# Tuning a minibinder against an Erysipelotrichales plasmid mobilization protein

The target is a plasmid mobilization protein from Erysipelotrichales.

Target sequence: MRKRTKEVLFRMTDEEYIFFSEKVIESGLSKQKYLLAAALDKEITNGKELGALTELNKNMAKQLSAINQVITDLDGFLTFNEIYGELPDNEEIHSLIEQFKECRFEGVMLWELLRSYLVDQNQKLD

Starting binder: MKERLKKILKQLKRFAKKSKFTKEEEEKLKQMFEDAKKDKNSFSQLEQLANIGKFIIKNWKPK

Structure prediction before any mutation:
């Protein structure tokens, strides 16, 4: 068969080979087909991209903290105006609070996905 | 999120106009709005808008 003429050599521990063999049996594929399918279909995050995502995670934490602070301050401002009546119309303050809360919700959702991804990648590097 | 950030920017400008600020505070606030408007990164822009809101509240002076 002249189609596959390239080879790659790599080594496994005894435990890795046992686990690999179990996976191949479960798949119903030959070892060659199993390895080729896994290698060609798997996405591998390069180290440069992982570093950038790690830095993004730190920045998102900082940014979400700033959003929490302004929501807290606006809530305090709103409460003060309701008690003392010295501040501008509460409807605009309420609208700002809701807008920042919606942005916070979106940010937390994305941040949780990013954190989950980074934890998974760090486990694979071990 | 882009449209929401534009709305927040407009609302913060209206909110700021309801207060008196010193000349130094007005100059700082003008710069903060310009910096936020230029920022094309949504999360960075959101942080800057949050900081604008915080600045307005901290220096609030009723008319």
């Amino acid at each position: 068969m002249r189609k596959r003429t390239k080879e790659v050599l790599f080594r496994m521990t005894d435990e890795e080979y046992i686990f690999f063999s179990e996976k191949v049996i479960e798949s119903g594929l030959s070892k060659q087909k199993y390895l080729l399918a896994a290698a060609l279909d798997k996405e591998i995050t390069n180290g440069k991209e992982l570093g950038a995502l790690t830095e993004l995670n730190k920045n998102m934490a900082k940014q979400l903290s700033a959003i929490n602070q302004v929501i807290t301050d606006l809530d305090g401002f709103l409460t003060f105006n309701e008690i003392y009546g010295e501040l501008p119309d509460n409807e605009e303050i309420h609208s700002l609070i809701e807008q920042f809360k919606e942005c916070r919700f979106e940010g937390v959702m994305l941040w949780e996905l990013l954190r989950s991804y980074l934890v998974d990648q760090n486990q694979k590097l071990d | 999120m882009k449209e929401r950030l534009k709305k927040i920017l407009k609302q913060l400008k209206r909110f700021a106009k309801k207060s008196k600020f010193t000349k130094e505070e007005e100059e700082k606030l003008k710069q903060m709005f310009e910096d936020a408007k230029k920022d094309k990164n949504s999360f960075s822009q959101l942080e800057q808008l949050a900081n604008i809101g915080k600045f307005i509240i901290k220096n609030w002076k009723p008319k």

All structures and binding effects here are model predictions, so experiments might show something different.

## Phe43Val + Leu49Phe

Both positions are on the binder's third helix, where Phe43 rests against target Met60, Gly107 and Leu110, and Leu49 touches target Phe100. Under these replacements, predicted affinity drops steeply.

The variant has no reliable docked position. Valine may be too short to fill the space phenylalanine leaves, though the two effects can't be separated here.

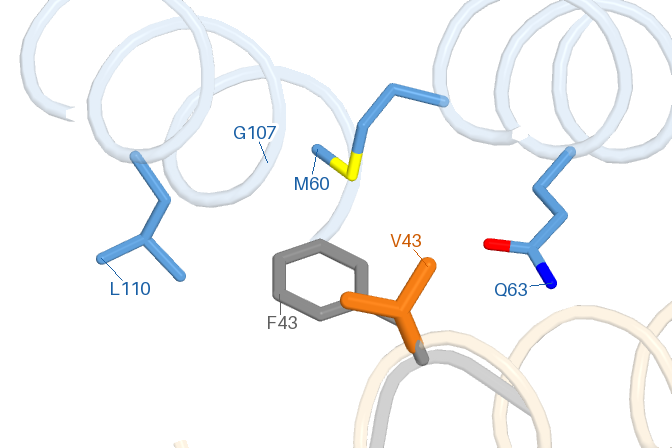
Phe43Val, with the old side chain gray, the new one orange, and target Met60, Gln63, Gly107 and Leu110 blue. Only one of the repeated predictions is pictured each time, with dashes for its possible hydrogen bonds; some don't hold up in repeat predictions, and the text doesn't count them.

## Arg14Glu + Phe15Met + Ala50Tyr + Gly53Val

On the binder's first helix, Arg14 forms a salt bridge with target Glu92, and Phe15 sits against target Phe77, Ile93 and Leu96. Binder Ala50 touches target Val70, which Gly53 only grazes. Compared with the starting design, this set is predicted to reduce affinity greatly.

No convincing complex emerges. Charge repulsion at target Glu92 and crowding around Val70 are both plausible causes.

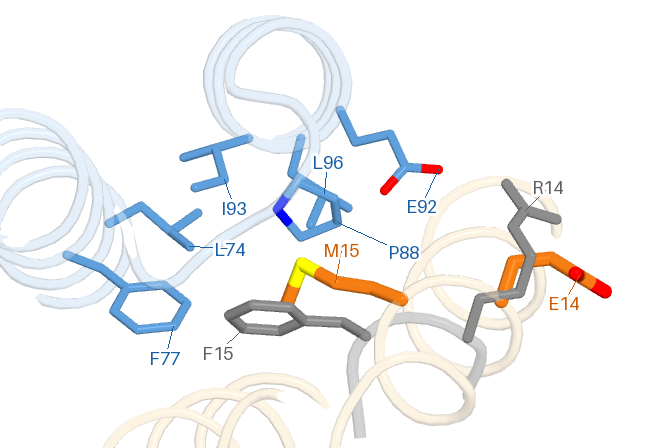
Phe15Met and Arg14Glu near target Phe77, Glu92, Ile93 and Leu96.

## Arg4Glu + Leu49Phe

Arg4, on the first helix, hydrogen-bonds to target Gln99 and lies along Glu102 and Cys103, while binder Leu49 meets target Phe100. The variant is expected to underperform the starting design badly.

Its placement is uncertain. A glutamate facing target Glu102 and Glu106 would probably be repelled, although the replacement at 49 could contribute.

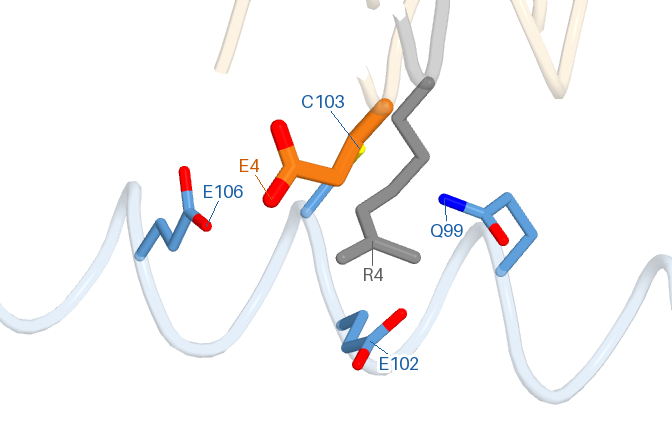
Arg4Glu beside target Gln99, Glu102, Cys103 and Glu106.

## Trp60Phe

Trp60, in the binder's C-terminal loop, covers target Phe77, Leu87 and Pro88. With this single replacement, modelled affinity rises, and the variant becomes the incumbent.

Phe60 keeps target Phe77 and Leu87 but lets go of Pro88, and binder Lys18 loses its salt bridge to target Glu92. The smaller ring may sit more comfortably on this hydrophobic patch, but the contacts alone don't explain the gain.

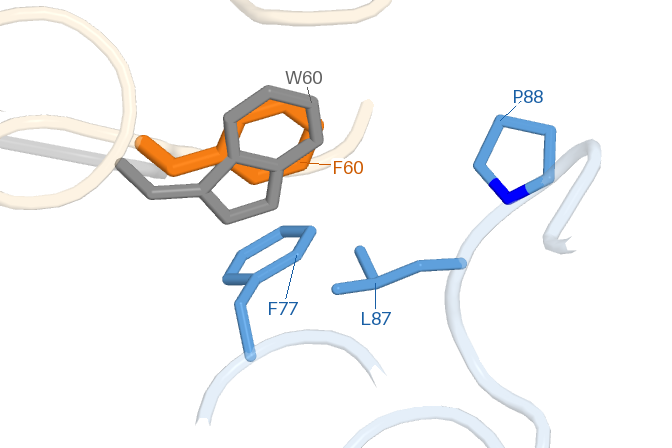
Trp60Phe with target Phe77, Leu87 and Pro88.

## Phe15Met + Glu47Lys + Leu49Met + Phe60Leu

Binder Phe15 and Phe60 both touch target Phe77, while Glu47 meets target Gln63 and Leu49 meets target Phe100. Relative to the incumbent, these replacements are predicted to weaken binding.

Neither Met15 nor Leu60 reaches target Phe77, and Met49 only brushes target Phe100, although Lys47 adds target Ala66 and Ile67. Lost aromatic packing around Phe77 is a reasonable suspect.

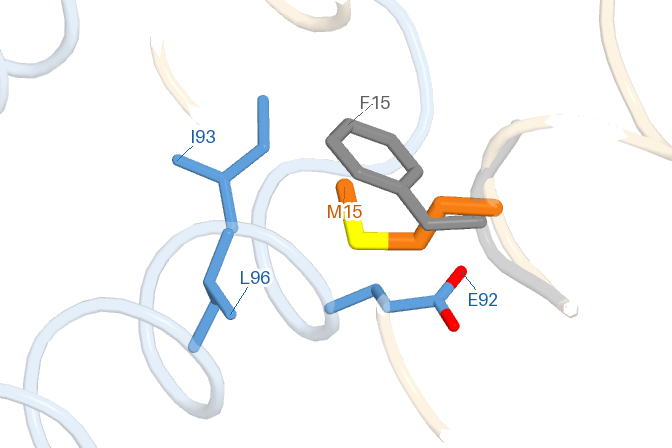
Phe15Met near target Glu92, Ile93 and Leu96, with the old binder overlaid on the new pose.

## Arg4Lys + Phe60Lys

In the incumbent, Arg4 hydrogen-bonds to target Gln99 and pairs with Glu106, while Phe60 lies on target Phe77 and Leu87. The double-lysine binder falls short of the incumbent in predicted affinity.

Lys4 keeps the salt bridge but loses target Gln99. Lys60 pairs with target Asp89, yet both it and binder Phe15 leave target Phe77. The new charge pair apparently can't make up for these losses.

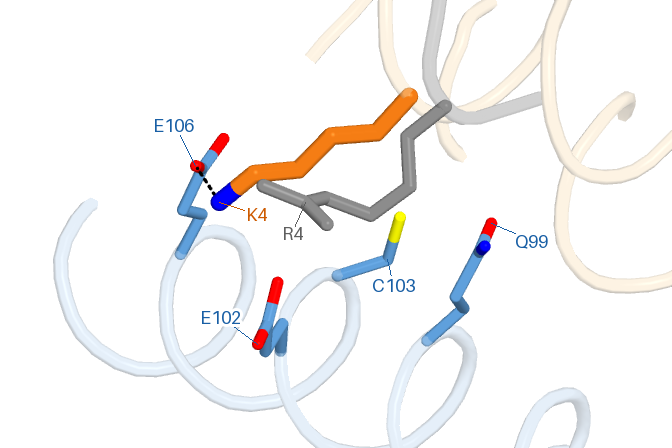
Arg4Lys alongside target Gln99, Glu102, Cys103 and Glu106.

## Phe43Met + Ile57Val

At opposite ends of the third helix, Phe43 now contacts target Met60, Gln63, Leu64 and Gly107, and Ile57 contacts target Asp73, Leu74 and Phe77. Under this pair, computed affinity moves upward, and both are carried forward.

Met43 keeps the same partners, Val57 gives up target Leu74, and binder Glu47 gains a salt bridge to target Lys62. Flexible methionine may fit the site better than a rigid ring, but neither replacement is tested alone.

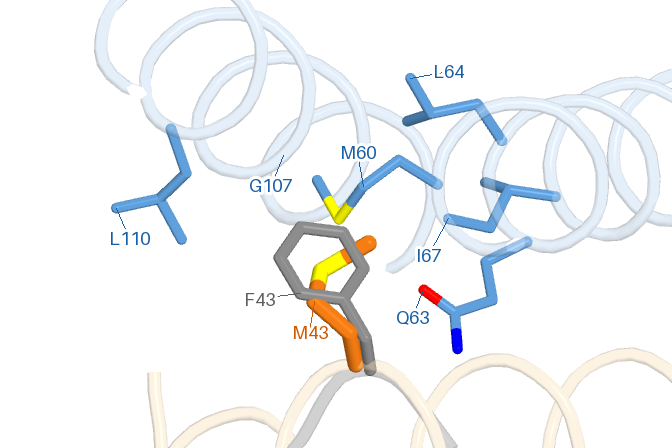
Phe43Met among target Met60, Gln63, Leu64 and Gly107.

## Lys6Glu + Lys54Met

Lys6, on the first helix, has no stable target contact. Lys54, on the third, hydrogen-bonds to target Gln69 and touches Val70. Together the replacements are predicted to cost a great deal of affinity.

Glu6 also has no stable partner. Met54 lands on target Asp73, Leu74 and Phe77, while binder Phe15 loses target Phe77 and Leu96. That disturbed packing probably matters, but which replacement triggers it is unclear.

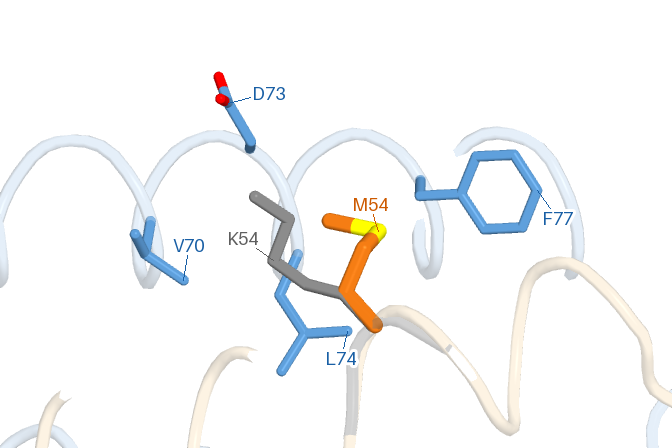
Lys54Met with target Val70, Asp73, Leu74 and Phe77, the old binder overlaid on the new pose.

## Arg4His + Gly53Ile

Binder Arg4 lies along target Gln99, Glu102 and Cys103, and Gly53 just skims target Val70. In the prediction, this binder trails the incumbent by a wide margin.

It finds no dependable binding mode. Glycine may let the helices approach closely, in which case a branched isoleucine would wedge them apart. His4 may share the blame.

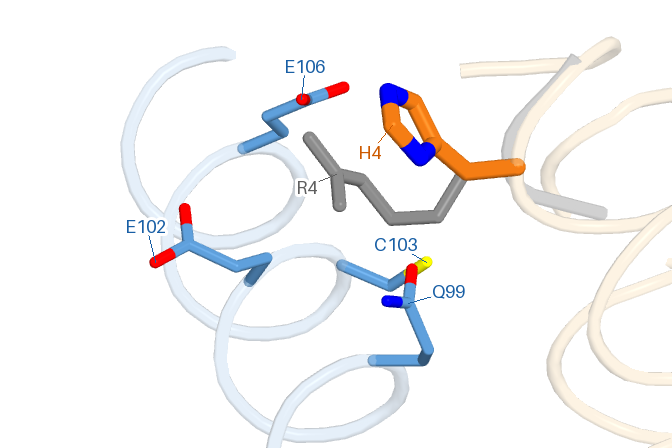
Arg4His near target Gln99, Glu102, Cys103 and Glu106, overlaid on the earlier pose.

## Arg4Tyr + Lys18Asn + Ala50Leu + Lys54Met

Binder Arg4 and Lys54 hydrogen-bond to target Gln99 and Gln69, respectively. Lys18 pairs with target Asp89, and Ala50 tucks against target Ala66 and Val70. With all four replaced, predicted affinity falls sharply.

The complex is too uncertain to interpret. This is the second setback involving a larger residue at 50, which suggests limited room, though removing the polar contacts could also be responsible.

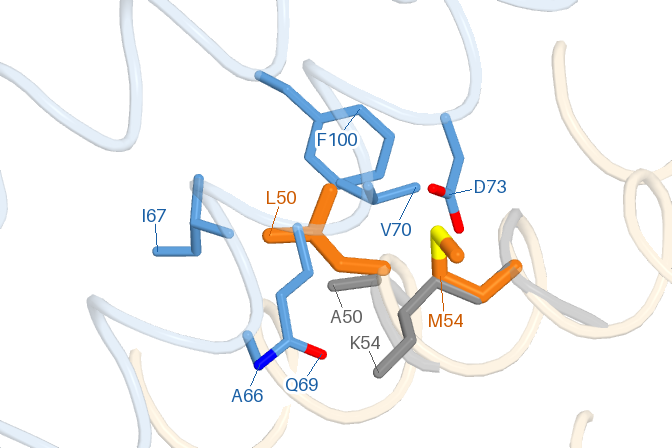
Lys54Met and Ala50Leu by target Ala66, Ile67, Gln69 and Val70, overlaid on the earlier pose.

## Leu49Phe + Val57Ile

Binder Leu49 touches target Phe100, and Val57 touches target Asp73 and Phe77. This pair is predicted to preserve affinity, so the incumbent stays.

Phe49 still meets target Phe100, and Ile57 regains target Leu74. Both sites seem to tolerate a somewhat larger hydrophobic residue. That points to Phe43Val and Arg4Glu as the likelier culprits in the earlier Leu49Phe variants, although the background has changed.

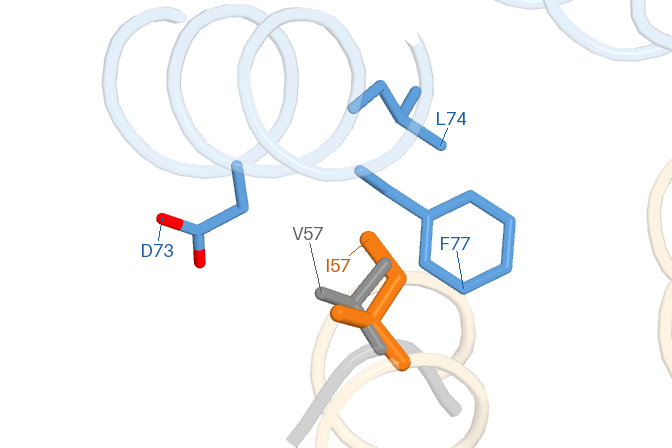
Val57Ile next to target Asp73, Leu74 and Phe77.

## Gln11Lys + Lys54His

Gln11, on the first helix, hydrogen-bonds to target Ser95 and touches Leu96, while Lys54 bonds to target Gln69. The variant roughly matches the incumbent in modelled affinity and isn't kept.

Lys11 adds a salt bridge to target Glu92, and His54 hydrogen-bonds to target Asp73 instead of Gln69. Such polar contacts may only repay the cost of shedding water.

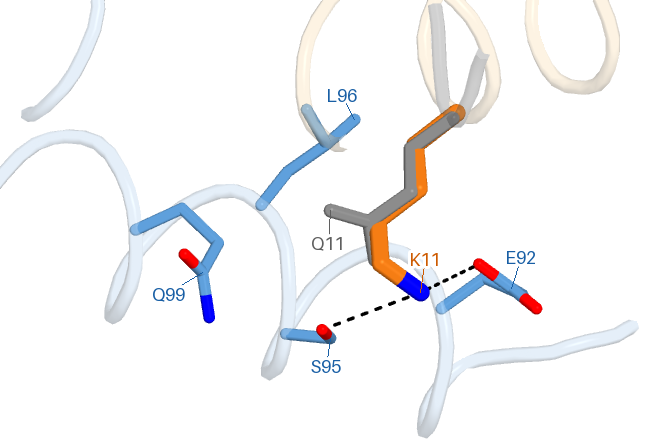
Gln11Lys facing target Glu92, Ser95, Leu96 and Gln99.

## Gln11Leu + Arg14Lys + Leu46Ala + Lys54Met

Binder Gln11, Arg14 and Lys54 make polar contacts with target Ser95, Glu92 and Gln69, respectively. Leu46, on the third helix, presses against target Ile67, Phe100 and Cys103. Under these replacements, predicted affinity climbs, and all four enter the incumbent.

Leu11 lies across target Glu92, Ser95 and Leu96, and Met54 across target Ala66, Gln69 and Val70. Lys14 and Ala46 make only glancing contact. Binder Ala50 gains target Ile67, and Lys18 gains target Leu87 and a hydrogen bond to the Asp89 backbone.

Nonpolar packing at 11 and 54 may outweigh the lost hydrogen bonds, but no single replacement can take the credit. Lys54Met, present in two earlier setbacks, is evidently acceptable in this company.

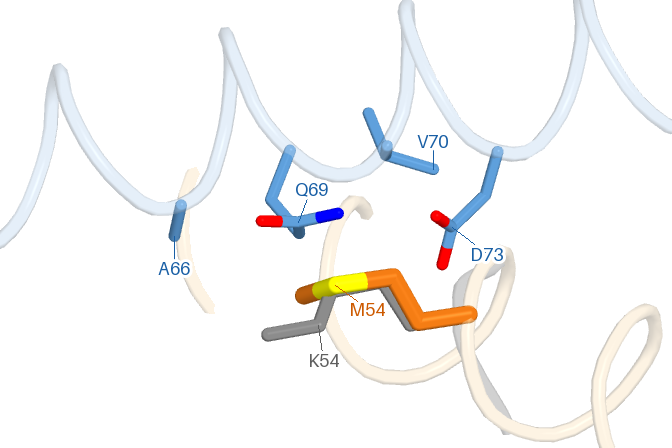
Lys54Met against target Ala66, Gln69, Val70 and Asp73.

## Lys18Arg

Lys18, late in the first helix, touches target Leu87, bonds to the Asp89 backbone and pairs with Glu92. Arginine is predicted to leave affinity about the same, so lysine stays.

Arg18 reproduces all those contacts, which suggests that either long, positive side chain suits this acidic patch.

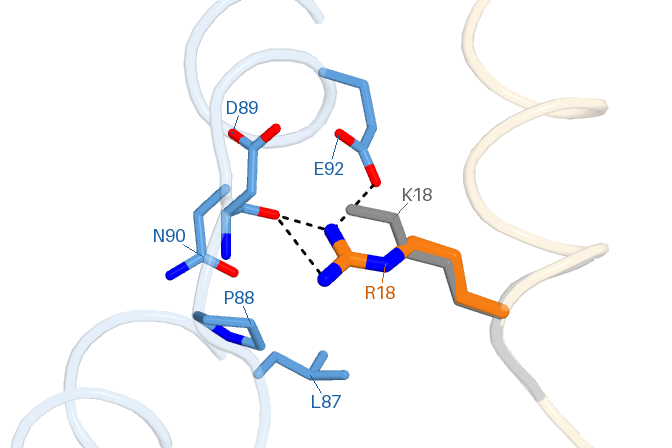
Lys18Arg near target Leu87, Asp89 and Glu92.

## Leu49Glu

Binder Leu49 leans on the ring of target Phe100. With glutamate there, the binder is expected to bind far more weakly than the incumbent.

No trustworthy arrangement is found, and here one replacement is responsible. Burying a carboxylate against a nonpolar ring is probably too costly, and it may disturb the binder's own packing too.

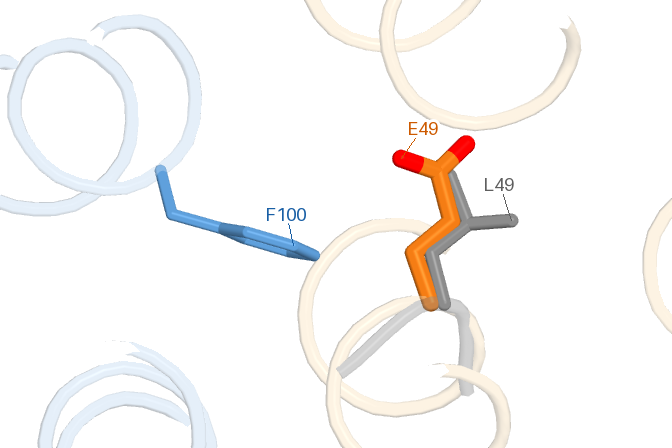
Leu49Glu and target Phe100, overlaid on the earlier pose.

## Arg4Gln + Asn51Asp

Binder Arg4 contacts target Gln99, Glu102 and Cys103 and pairs with Glu106. Asn51, on the third helix, hardly reaches target Ala66. Computed affinity stays about level, and the incumbent remains.

Gln4 makes just a hydrogen bond to target Glu102, and Asp51 stays peripheral. Arginine's many contacts therefore seem dispensable here, so their loss alone is a doubtful explanation for earlier setbacks.

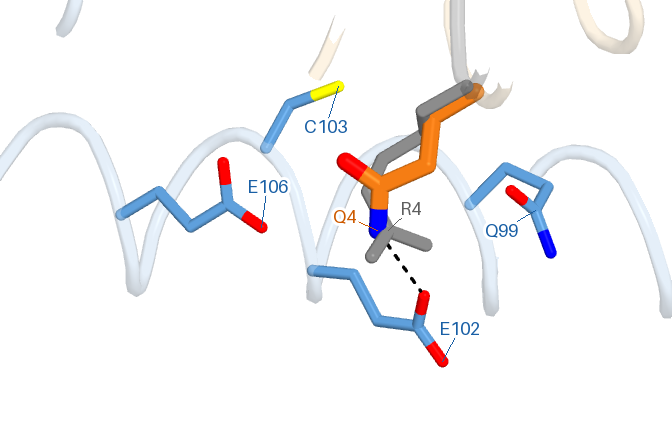
Arg4Gln with target Gln99, Glu102, Cys103 and Glu106.

## Leu12Val + Lys14Met

On the first helix, Leu12 contacts target Leu96, while Lys14 only grazes target Glu92. Against the incumbent, this pair is predicted to cut affinity severely.

The binder shifts position, and neither new residue holds a target contact. Binder Arg4, Leu11 and Lys18 also lose packing. Since Lys14 touched so little, shortening Leu12 to valine, a poorer helix former, is the likelier cause.

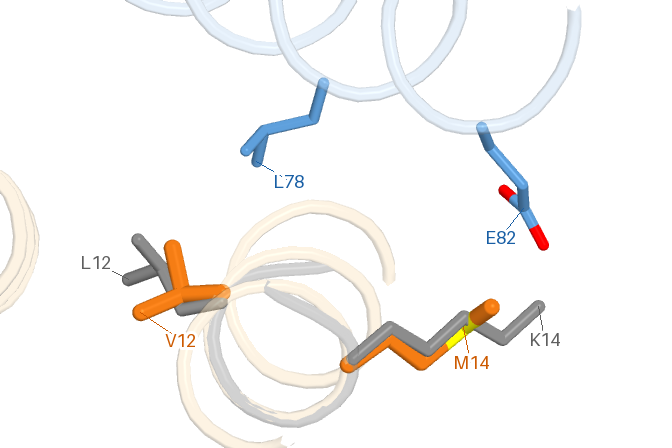
Leu12Val and Lys14Met with target Leu78 and Glu82, the old binder overlaid on the new pose.

## Met1Lys + Glu47Asp

The binder's N-terminal Met1 rests on target Cys103 and Glu106, while Glu47 touches target Gln63 and pairs with Lys62. This variant underperforms the incumbent in predicted binding.

Lys1 scarcely meets the target, Asp47 loses the salt bridge, and binder Met43 slips off target Gly107. Aspartate may be too short to reach Lys62, and losing Met1's packing may also count.

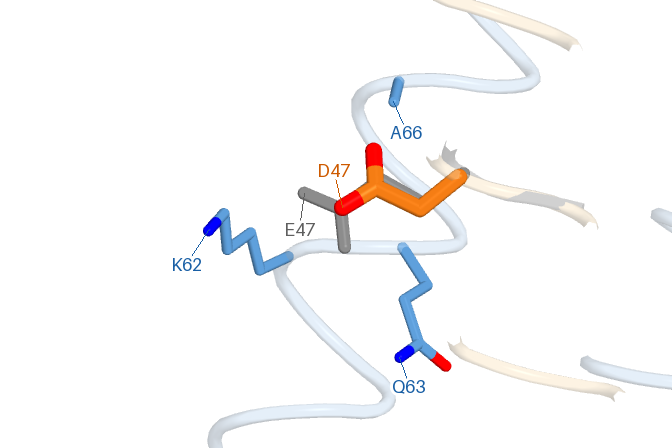
Glu47Asp beside target Lys62, Gln63 and Ala66.

## The best design and what this target wants

The best design carries Gln11Leu + Arg14Lys + Phe43Met + Leu46Ala + Lys54Met + Ile57Val + Trp60Phe. It is predicted to bind far better than the start, with a confidently modelled interface.

Final sequence: MKERLKKILKLLKKFAKKSKFTKEEEEKLKQMFEDAKKDKNSMSQAEQLANIGMFIVKNFKPK

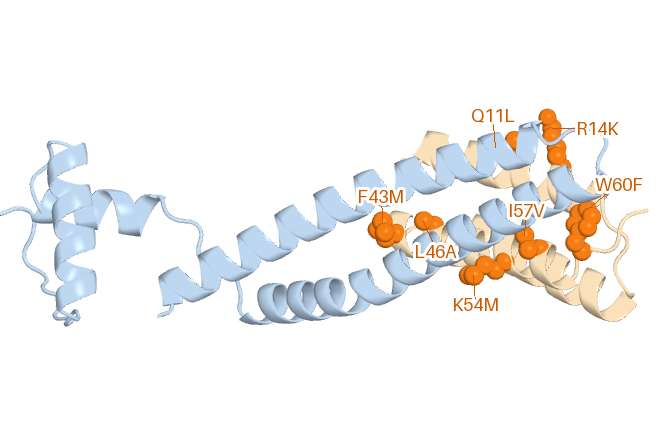
The whole final complex, with the target pale blue, the binder pale orange, and side chains that differ from the start as orange spheres.

The predictions favor a mostly hydrophobic face built from the binder's first and third helices. The clearest evidence is for phenylalanine at 60, against target Phe77 and Leu87, and a nonpolar residue at 49, against target Phe100. Combined replacements also support binder Phe15 and Leu12 around target Leu96, methionine at 43, and valine or isoleucine at 57. Leu11 and Met54 work as part of the set that introduced them.

Around the edge, the predictions favor lysine or arginine at 18 near target Asp89 and Glu92 and, less certainly, binder Met1 and Glu47. Position 4 accepts arginine or glutamine, and extra salt bridges bring no automatic gain.

Above all, they argue against glutamate at 49. More tentatively, they disfavor bulk at 50 and 53, valine at 12 or 43, acidic residues at 4 or 14, and replacements that pull the binder's aromatic rings off target Phe77.